The surface this binder covers runs across strands, loops and a little helix, mixing hydrophobic side chains with histidines, charged residues and exposed backbone. It belongs to a putative glutamine amidotransferase from Brochothrix, and its partner is a 66-residue helical minibinder. All structures and binding effects here are computed, not measured in a laboratory.

Target sequence: MKAMIGITGSIMKNGDQQFCDHNQTYVGHDYIEAIQAVDAIPLVLPVLINKDDVTAIISRIDGLIISGGYDVSPDMYQQDAHTLLGDTLKARDIYEMALIKEALHQKKPILGICRGMQLLNISFGGTLYQDISLMKPTAIQHVQSGSPSTSSHDIHIARESVLQEVFSQNTIAVNSFHHQVVHQVADGFKISAISEDGLIEAIESEGELHILGVQWHPEMLADMIPLFRHFVKETQVRQVAI

Starting binder: MTEEEKIEELHEELIELARVLDPEELVQVGVDLNKILRGSDPNLPFQDSEAVREVLKKHRERLRRR

Backbone model:
Amino acid sequence: MKAMIGITGSIMKNGDQQFCDHNQTYVGHDYIEAIQAVDAIPLVLPVLINKDDVTAIISRIDGLIISGGYDVSPDMYQQDAHTLLGDTLKARDIYEMALIKEALHQKKPILGICRGMQLLNISFGGTLYQDISLMKPTAIQHVQSGSPSTSSHDIHIARESVLQEVFSQNTIAVNSFHHQVVHQVADGFKISAISEDGLIEAIESEGELHILGVQWHPEMLADMIPLFRHFVKETQVRQVAI
Amino acid sequence: MTEEEKIEELHEELIELARVLDPEELVQVGVDLNKILRGSDPNLPFQDSEAVREVLKKHRERLRRR
């Protein structure tokens, strides 16, 4: 039976002037295509207000993807808002932290993408730079001007990492559309990729947990299918006991 | 020098070092730097330039030995 992959959605204002007071639940369609490409079933998870439902939701999926989106609210990592903070959706942050914790409790693999990696890190006690400029000017533009389906910079992959297993390379090219970056990585996670200018591009859980976070948008890159195939395989390994 | 000026100089040294390290070495620099950030506030200037300097020195010495 095909794996069911829950993908967290966000909320946006309607772009039509007649409906501008009405929000839409959405997820980037590239997530849907990436999961279908690896013969799994994508399921969009809306932002809910009742955290009591997370147990039932997580029990009906085989793996959880935390998608990109607005900046994470700084009070989630006990910081005051910096003037460079972008838009936030705190209800999404709160709800998705509950989903992450329940997925961990039920031993479901988790993949965090872009903002989703940052939320994973925060959920376990890590922190963010609220803007890249707080680190210092970088040599790389991390909001690229080219098409999101093209790579803009290299990242360097740790030996003995999930990423090394997936790509069999020490350096890969990725896209970039973020202005925040990880500051302190949470305990229980290791850094598994760094950009050429020193930004943390990936984190992985240590031990028996199956949690991976990536700072780029693999769902928009054709050569990233192996990452999604590995993720789906992780959901099936735990179901097949020897 | 102020701590801010020291950190700025060390950032330039990190960038230069990153251009000559192989991927595994660069990841290890990131790991070591992340350890010294424990408990710091990213909205405030990092104030332990000597800890940063020691990490960079460690990796520069390793590079010279290979």

Each mutant is made from, and compared with, the best design so far, called the parent sequence. Substitutions are always in the binder.

## Mutant 1: L26A

Q: Leu26, in the binder's second helix, rests against target His156. Does L26A impair binding?

A: No, it is predicted to improve binding, and it joins the parent sequence. Ala26 still meets His156, while binder Val27 gains contact with target Ile157. The smaller side chain may let the helix settle closer.

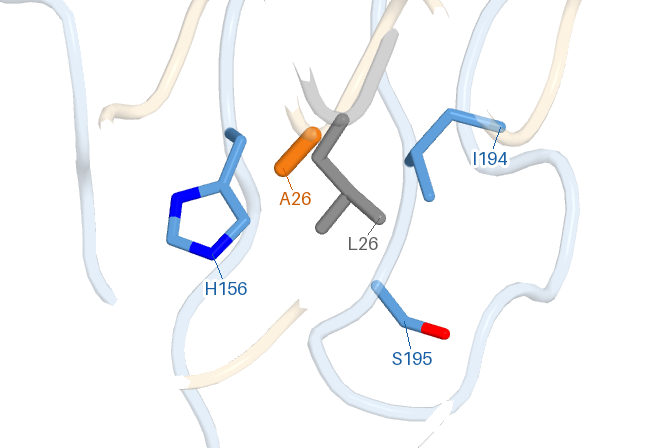
L26A near target His156, Ile194 and Ser195, with the old side chain gray, the new one orange and target residues blue. Each close-up shows one of several predicted models, with close polar atoms joined by dashes; a bond that most other predictions lack is treated as absent in the text.

## Mutant 2: P23T

Q: Pro23, early in the same helix, touches target His156 and Asn170. How would you characterise the impact of P23T on the bound state?

A: The modelled bound state is destabilised, so proline stays. Thr23 keeps both partners, but binder Val27 loses target Ile157. Proline's rigid ring may help position the helix.

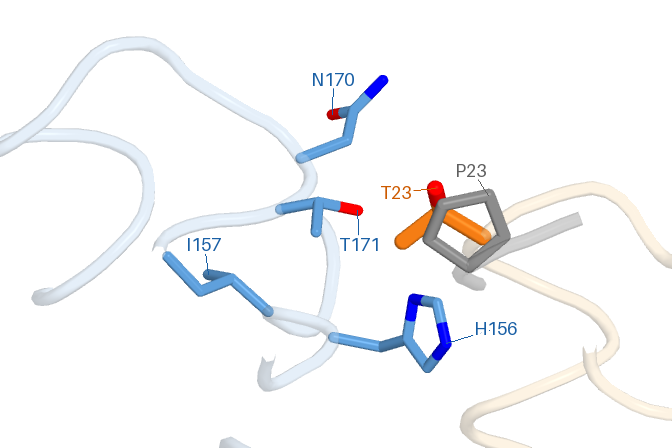
P23T beside target His156, Ile157, Asn170 and Thr171.

## Mutant 3: A18V

Q: Ala18, in the binder's first helix, only grazes target Glu196. Should I expect A18V to boost binding?

A: Yes, a boost is predicted, and the substitution is carried forward. Val18 now sits against Glu196, its extra methyl groups probably filling space that alanine leaves empty.

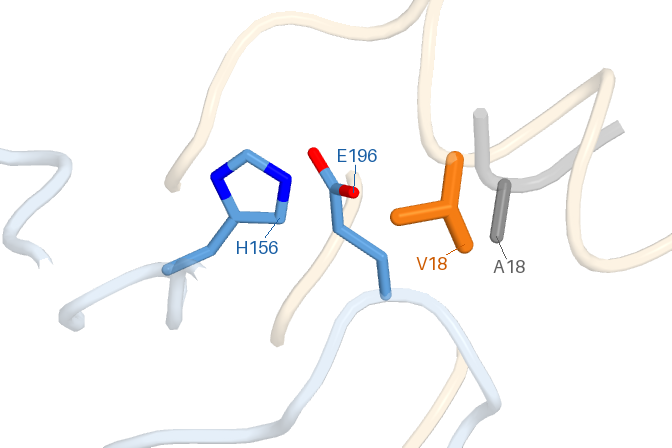
A18V with target His156 and Glu196.

## Mutant 4: V27R

Q: Val27, in the second helix, nestles against target His156, Ile157 and Ala158. Does V27R impair binding?

A: Yes, predicted binding is severely impaired, and valine stays. No reliable bound arrangement emerges, so new contacts cannot be read. A long, charged side chain probably fits poorly where a compact hydrophobic one sits.

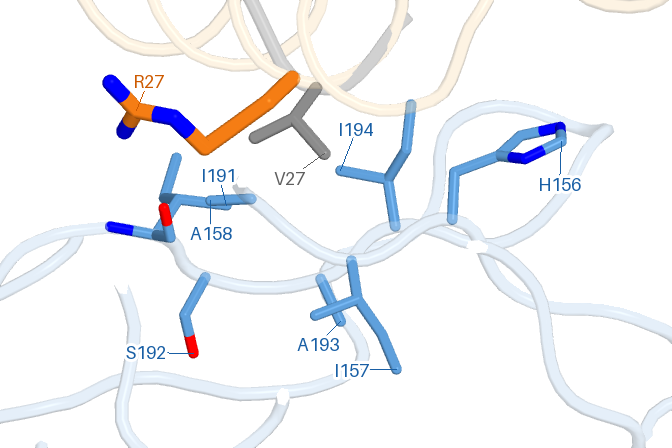
V27R overlaid on the parent's pose, among target residues including His156, Ile157, Ala158 and Ile191.

## Mutant 5: E4Q+V27Q

Q: Glu4, in the first helix, brushes target Lys136, while Val27 lies against target His156, Ile157 and Ala158. What does E4Q+V27Q do to the bound state?

A: It is greatly destabilised in the prediction, and neither substitution is kept. The binder cannot be placed with confidence. Burying a polar amide at position 27 is a plausible cause, given the arginine result, but the pair does not isolate it.

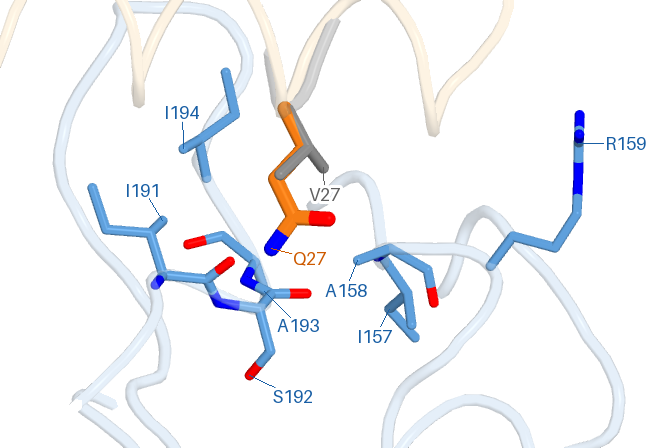
V27Q overlaid on the parent's pose, near target Ile157, Ala158, Ile191 and Ile194.

## Mutant 6: I15R+A26Y

Q: Ile15, in the first helix, contacts target Ala139 and Asp197, and Ala26 meets target His156. Should I expect I15R+A26Y to boost binding?

A: No, expect a steep decline, so the parent sequence stands. The modelled complex is too uncertain to interpret. Tyrosine may crowd a position where alanine outranks leucine, and arginine may disrupt the packing at 15. Either or both could be responsible.

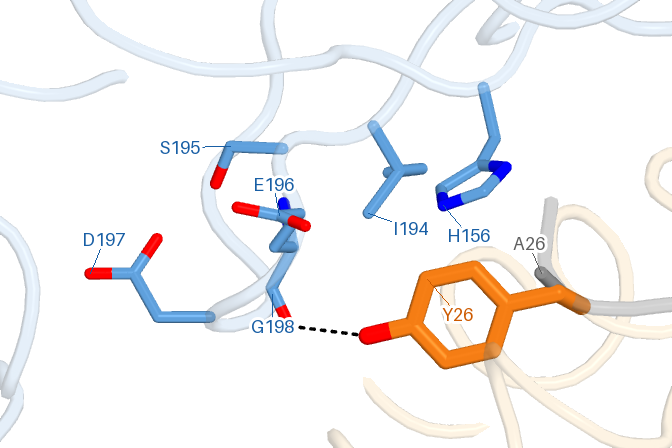
A26Y with target His156 and the stretch from Ile194 to Gly198.

## Mutant 7: N43Q

Q: Asn43, in a binder loop, touches target His82 and hydrogen-bonds to Gln130. Does N43Q impair binding?

A: No; predicted binding is left about intact, and the parent keeps asparagine. Gln43 instead meets target Gln79 and hydrogen-bonds to the backbone of Asp80. Binder His11 gains target Lys136, while binder Pro42 loses Gln79. The exchanges appear to cancel.

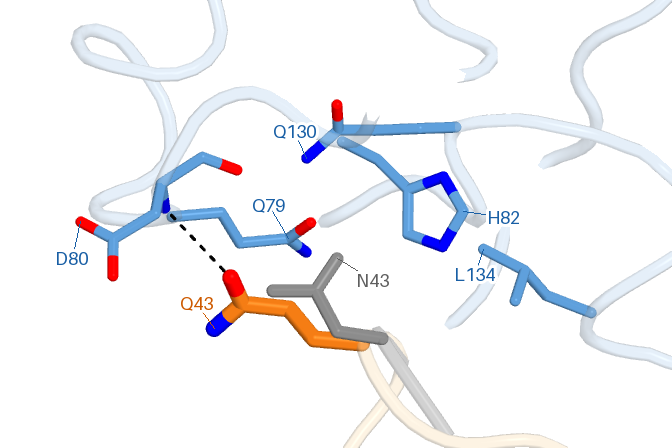
N43Q among target Gln79, Asp80, His82 and Gln130.

## Mutant 8: N34R

Q: Asn34, in the second helix, hydrogen-bonds to the backbone of target His183 and leans on Ile191. How would you characterise the impact of N34R?

A: The computed bound state is strongly destabilised, and asparagine stays. No dependable binding geometry is found. Bonding to backbone demands a precise reach, which the much longer arginine probably overshoots.

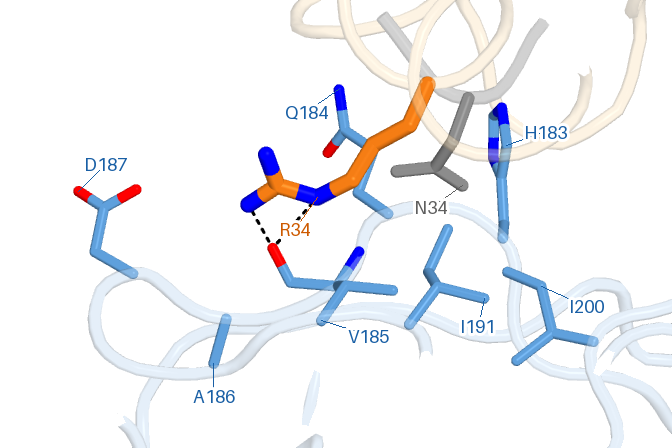
N34R near target His183, Gln184, Asp187 and Ile191.

## Mutant 9: E24D

Q: Glu24, in the second helix, lies against target Arg159 and hydrogen-bonds to its backbone. Should I expect E24D to boost binding?

A: Yes, the prediction is a boost, and Asp24 enters the parent sequence. It keeps both interactions and adds a salt bridge to Arg159, so the shorter side chain seems to place its charge better. Elsewhere, binder Arg19 gains packing and a salt bridge with target Glu196, and binder Leu37 reaches target Met135.

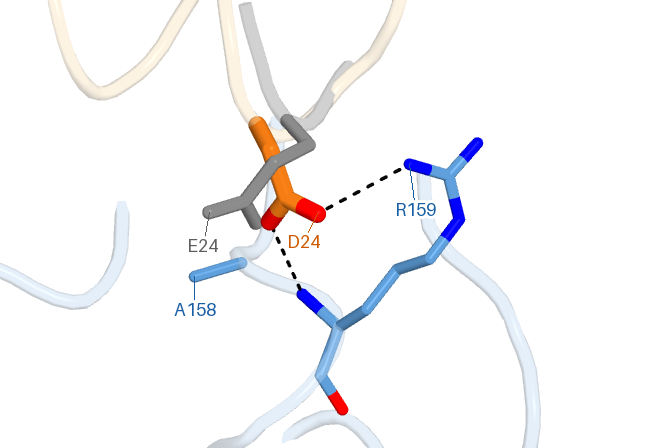
E24D beside target Ala158 and Arg159.

## Mutant 10: E4D

Q: In this parent, binder Glu4 has no consistent contact with the target. Does E4D impair binding?

A: No; computed binding is essentially unchanged, and Glu4 remains. Asp4 touches target Pro137, but this apparently peripheral contact seems to add little.

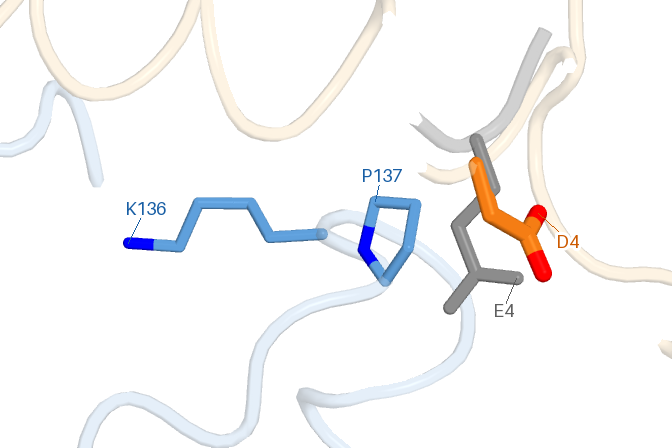
E4D with target Lys136 and Pro137.

## Mutant 11: H11I

Q: His11, in the first helix, rests on target Asp197. How does H11I affect the bound state?

A: The modelled bound state is about as stable as before, and histidine stays. Ile11 touches target Lys136 as well as Asp197. Binder Ile15 gains target Glu196 and binder Pro23 gains target Arg159, but binder Ser40 loses its hydrogen bond to target His183. That loss may offset the added packing.

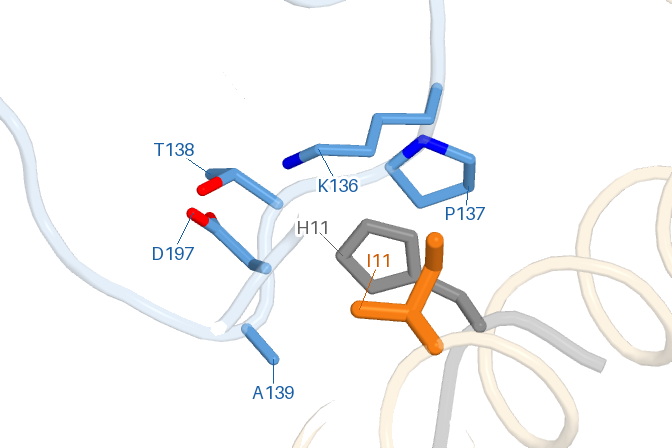
H11I near target Lys136, Ala139 and Asp197.

## Mutant 12: I15Y+R38K

Q: Binder Ile15 now contacts target Asp197. Arg38, in the second helix, meets target Gln184 through packing and a backbone hydrogen bond, and forms a salt bridge with Asp187. Should I expect I15Y+R38K to boost binding?

A: Yes, stronger binding is predicted, and both substitutions are carried forward. Tyr15 spreads across target Ala139, Ile140, Glu196 and Asp197, while Lys38 retains only the packing against Gln184. The broad aromatic ring could explain the gain, though the two effects are not separated here.

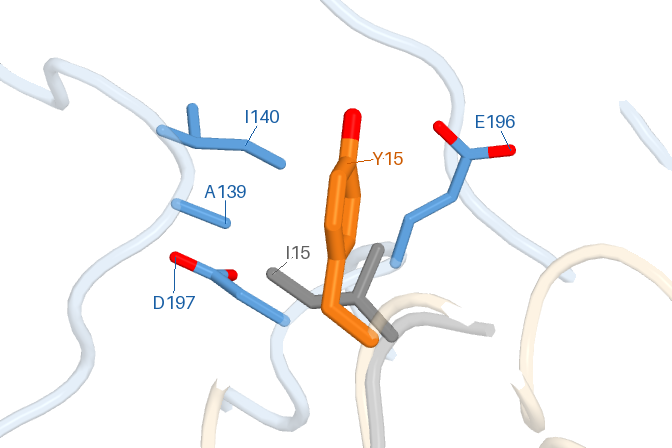
I15Y among target Ala139, Ile140, Glu196 and Asp197.

## Mutant 13: P23W

Q: Binder Pro23 currently sits against target Asn170. Does P23W impair binding?

A: Yes, modelled binding is badly impaired, so proline is retained. Trp23 keeps Asn170 and adds target Arg159, so the contacts do not explain the drop. As with threonine, losing proline's backbone constraint may be the cost.

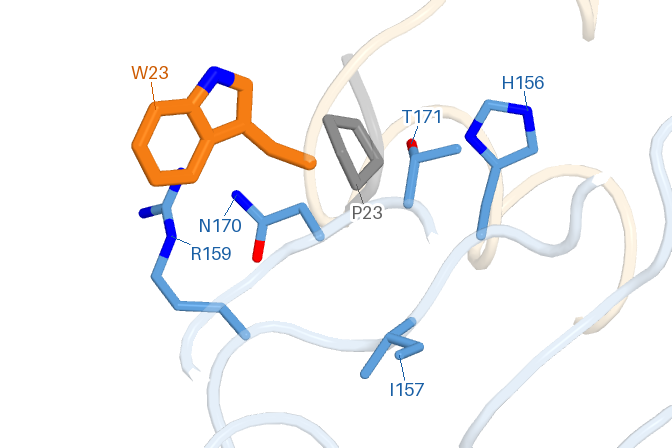
P23W near target His156, Arg159 and Asn170.

## Mutant 14: Y15R

Q: Binder Tyr15 bridges two target loops, touching Ala139 and Ile140 in one and Glu196 and Asp197 in the other. How would you characterise the impact of Y15R?

A: The predicted bound state is destabilised, and tyrosine stays. Arg15 only skims Glu196, although binder Ile7 picks up target Pro137. Despite the acidic neighbours, this site seems to reward packing over positive charge.

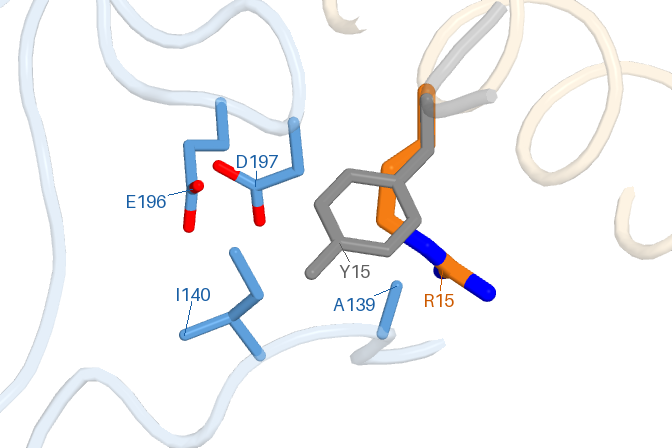
Y15R with target Ala139, Ile140, Glu196 and Asp197.

## Mutant 15: P45F

Q: Pro45, in the binder loop, lies on target Leu134. Should I expect P45F to boost binding?

A: No, a decline is predicted, and the parent sequence stands. Phe45 reaches target Tyr129 and Met135, but binder Asn43 loses its hydrogen bonds to target Asp80 and Gln130. The backbone hydrogen bond between binder Phe46 and target Leu134 also disappears. Proline probably holds the loop in a shape that supports these bonds.

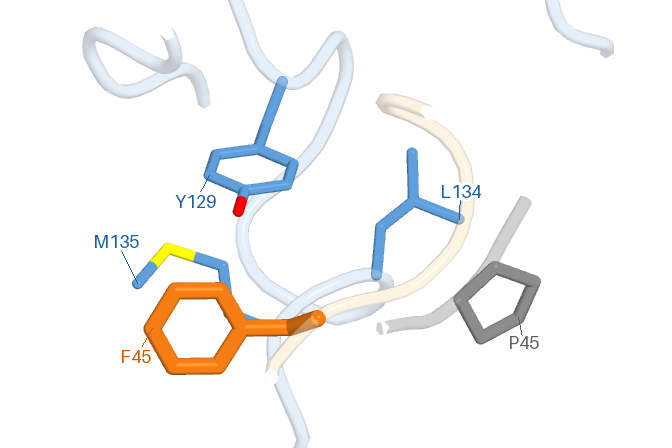
P45F with the parent overlaid on the mutant's pose, beside target Tyr129, Leu134 and Met135.

## What this target wants

The best design overall carries I15Y+A18V+E24D+L26A+R38K, and its predicted binding ranks far above that of the starting binder, with a confidently modelled interface.

Final binder: MTEEEKIEELHEELYELVRVLDPDEAVQVGVDLNKILKGSDPNLPFQDSEAVREVLKKHRERLRRR

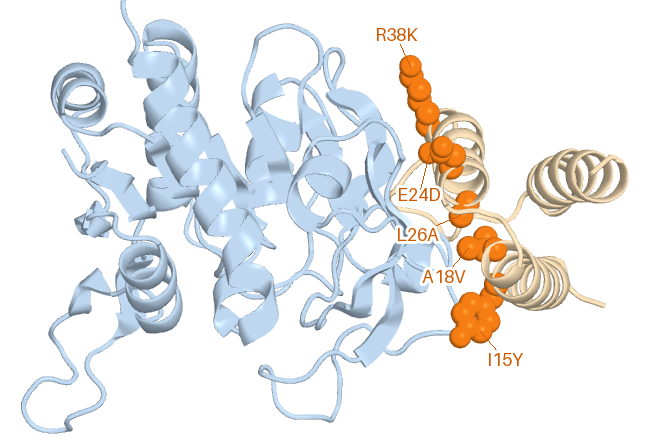
The whole final complex, with the target pale blue, the binder pale orange and side chains that differ from the start as orange spheres.

Along the binder's second helix, the predictions favor compact side chains: proline at 23, alanine at 26 against target His156, and valine at 27 against target Ile157, Ala158 and Ile191. Short polar residues complete this face, with Asp24 pairing with target Arg159 and Asn34 bonding to the backbone of target His183.

On the first helix, they favor more bulk: valine at 18 against target Glu196, and tyrosine at 15 spanning two target loops. Lys38 accompanies Tyr15 but is never tested alone. In the binder loop, they favor proline at 45 and accept either asparagine or glutamine at 43. The single substitutions at 4 and 11 make little difference.

The predictions disfavor arginine at 15, 27 or 34 and the replacements tried for Pro23 and Pro45. Glutamine at 27 and tyrosine at 26 are also suspect, though each appears only in a pair. An added contact is not enough by itself: the favored side chains seem to fit the available space while preserving the binder's shape.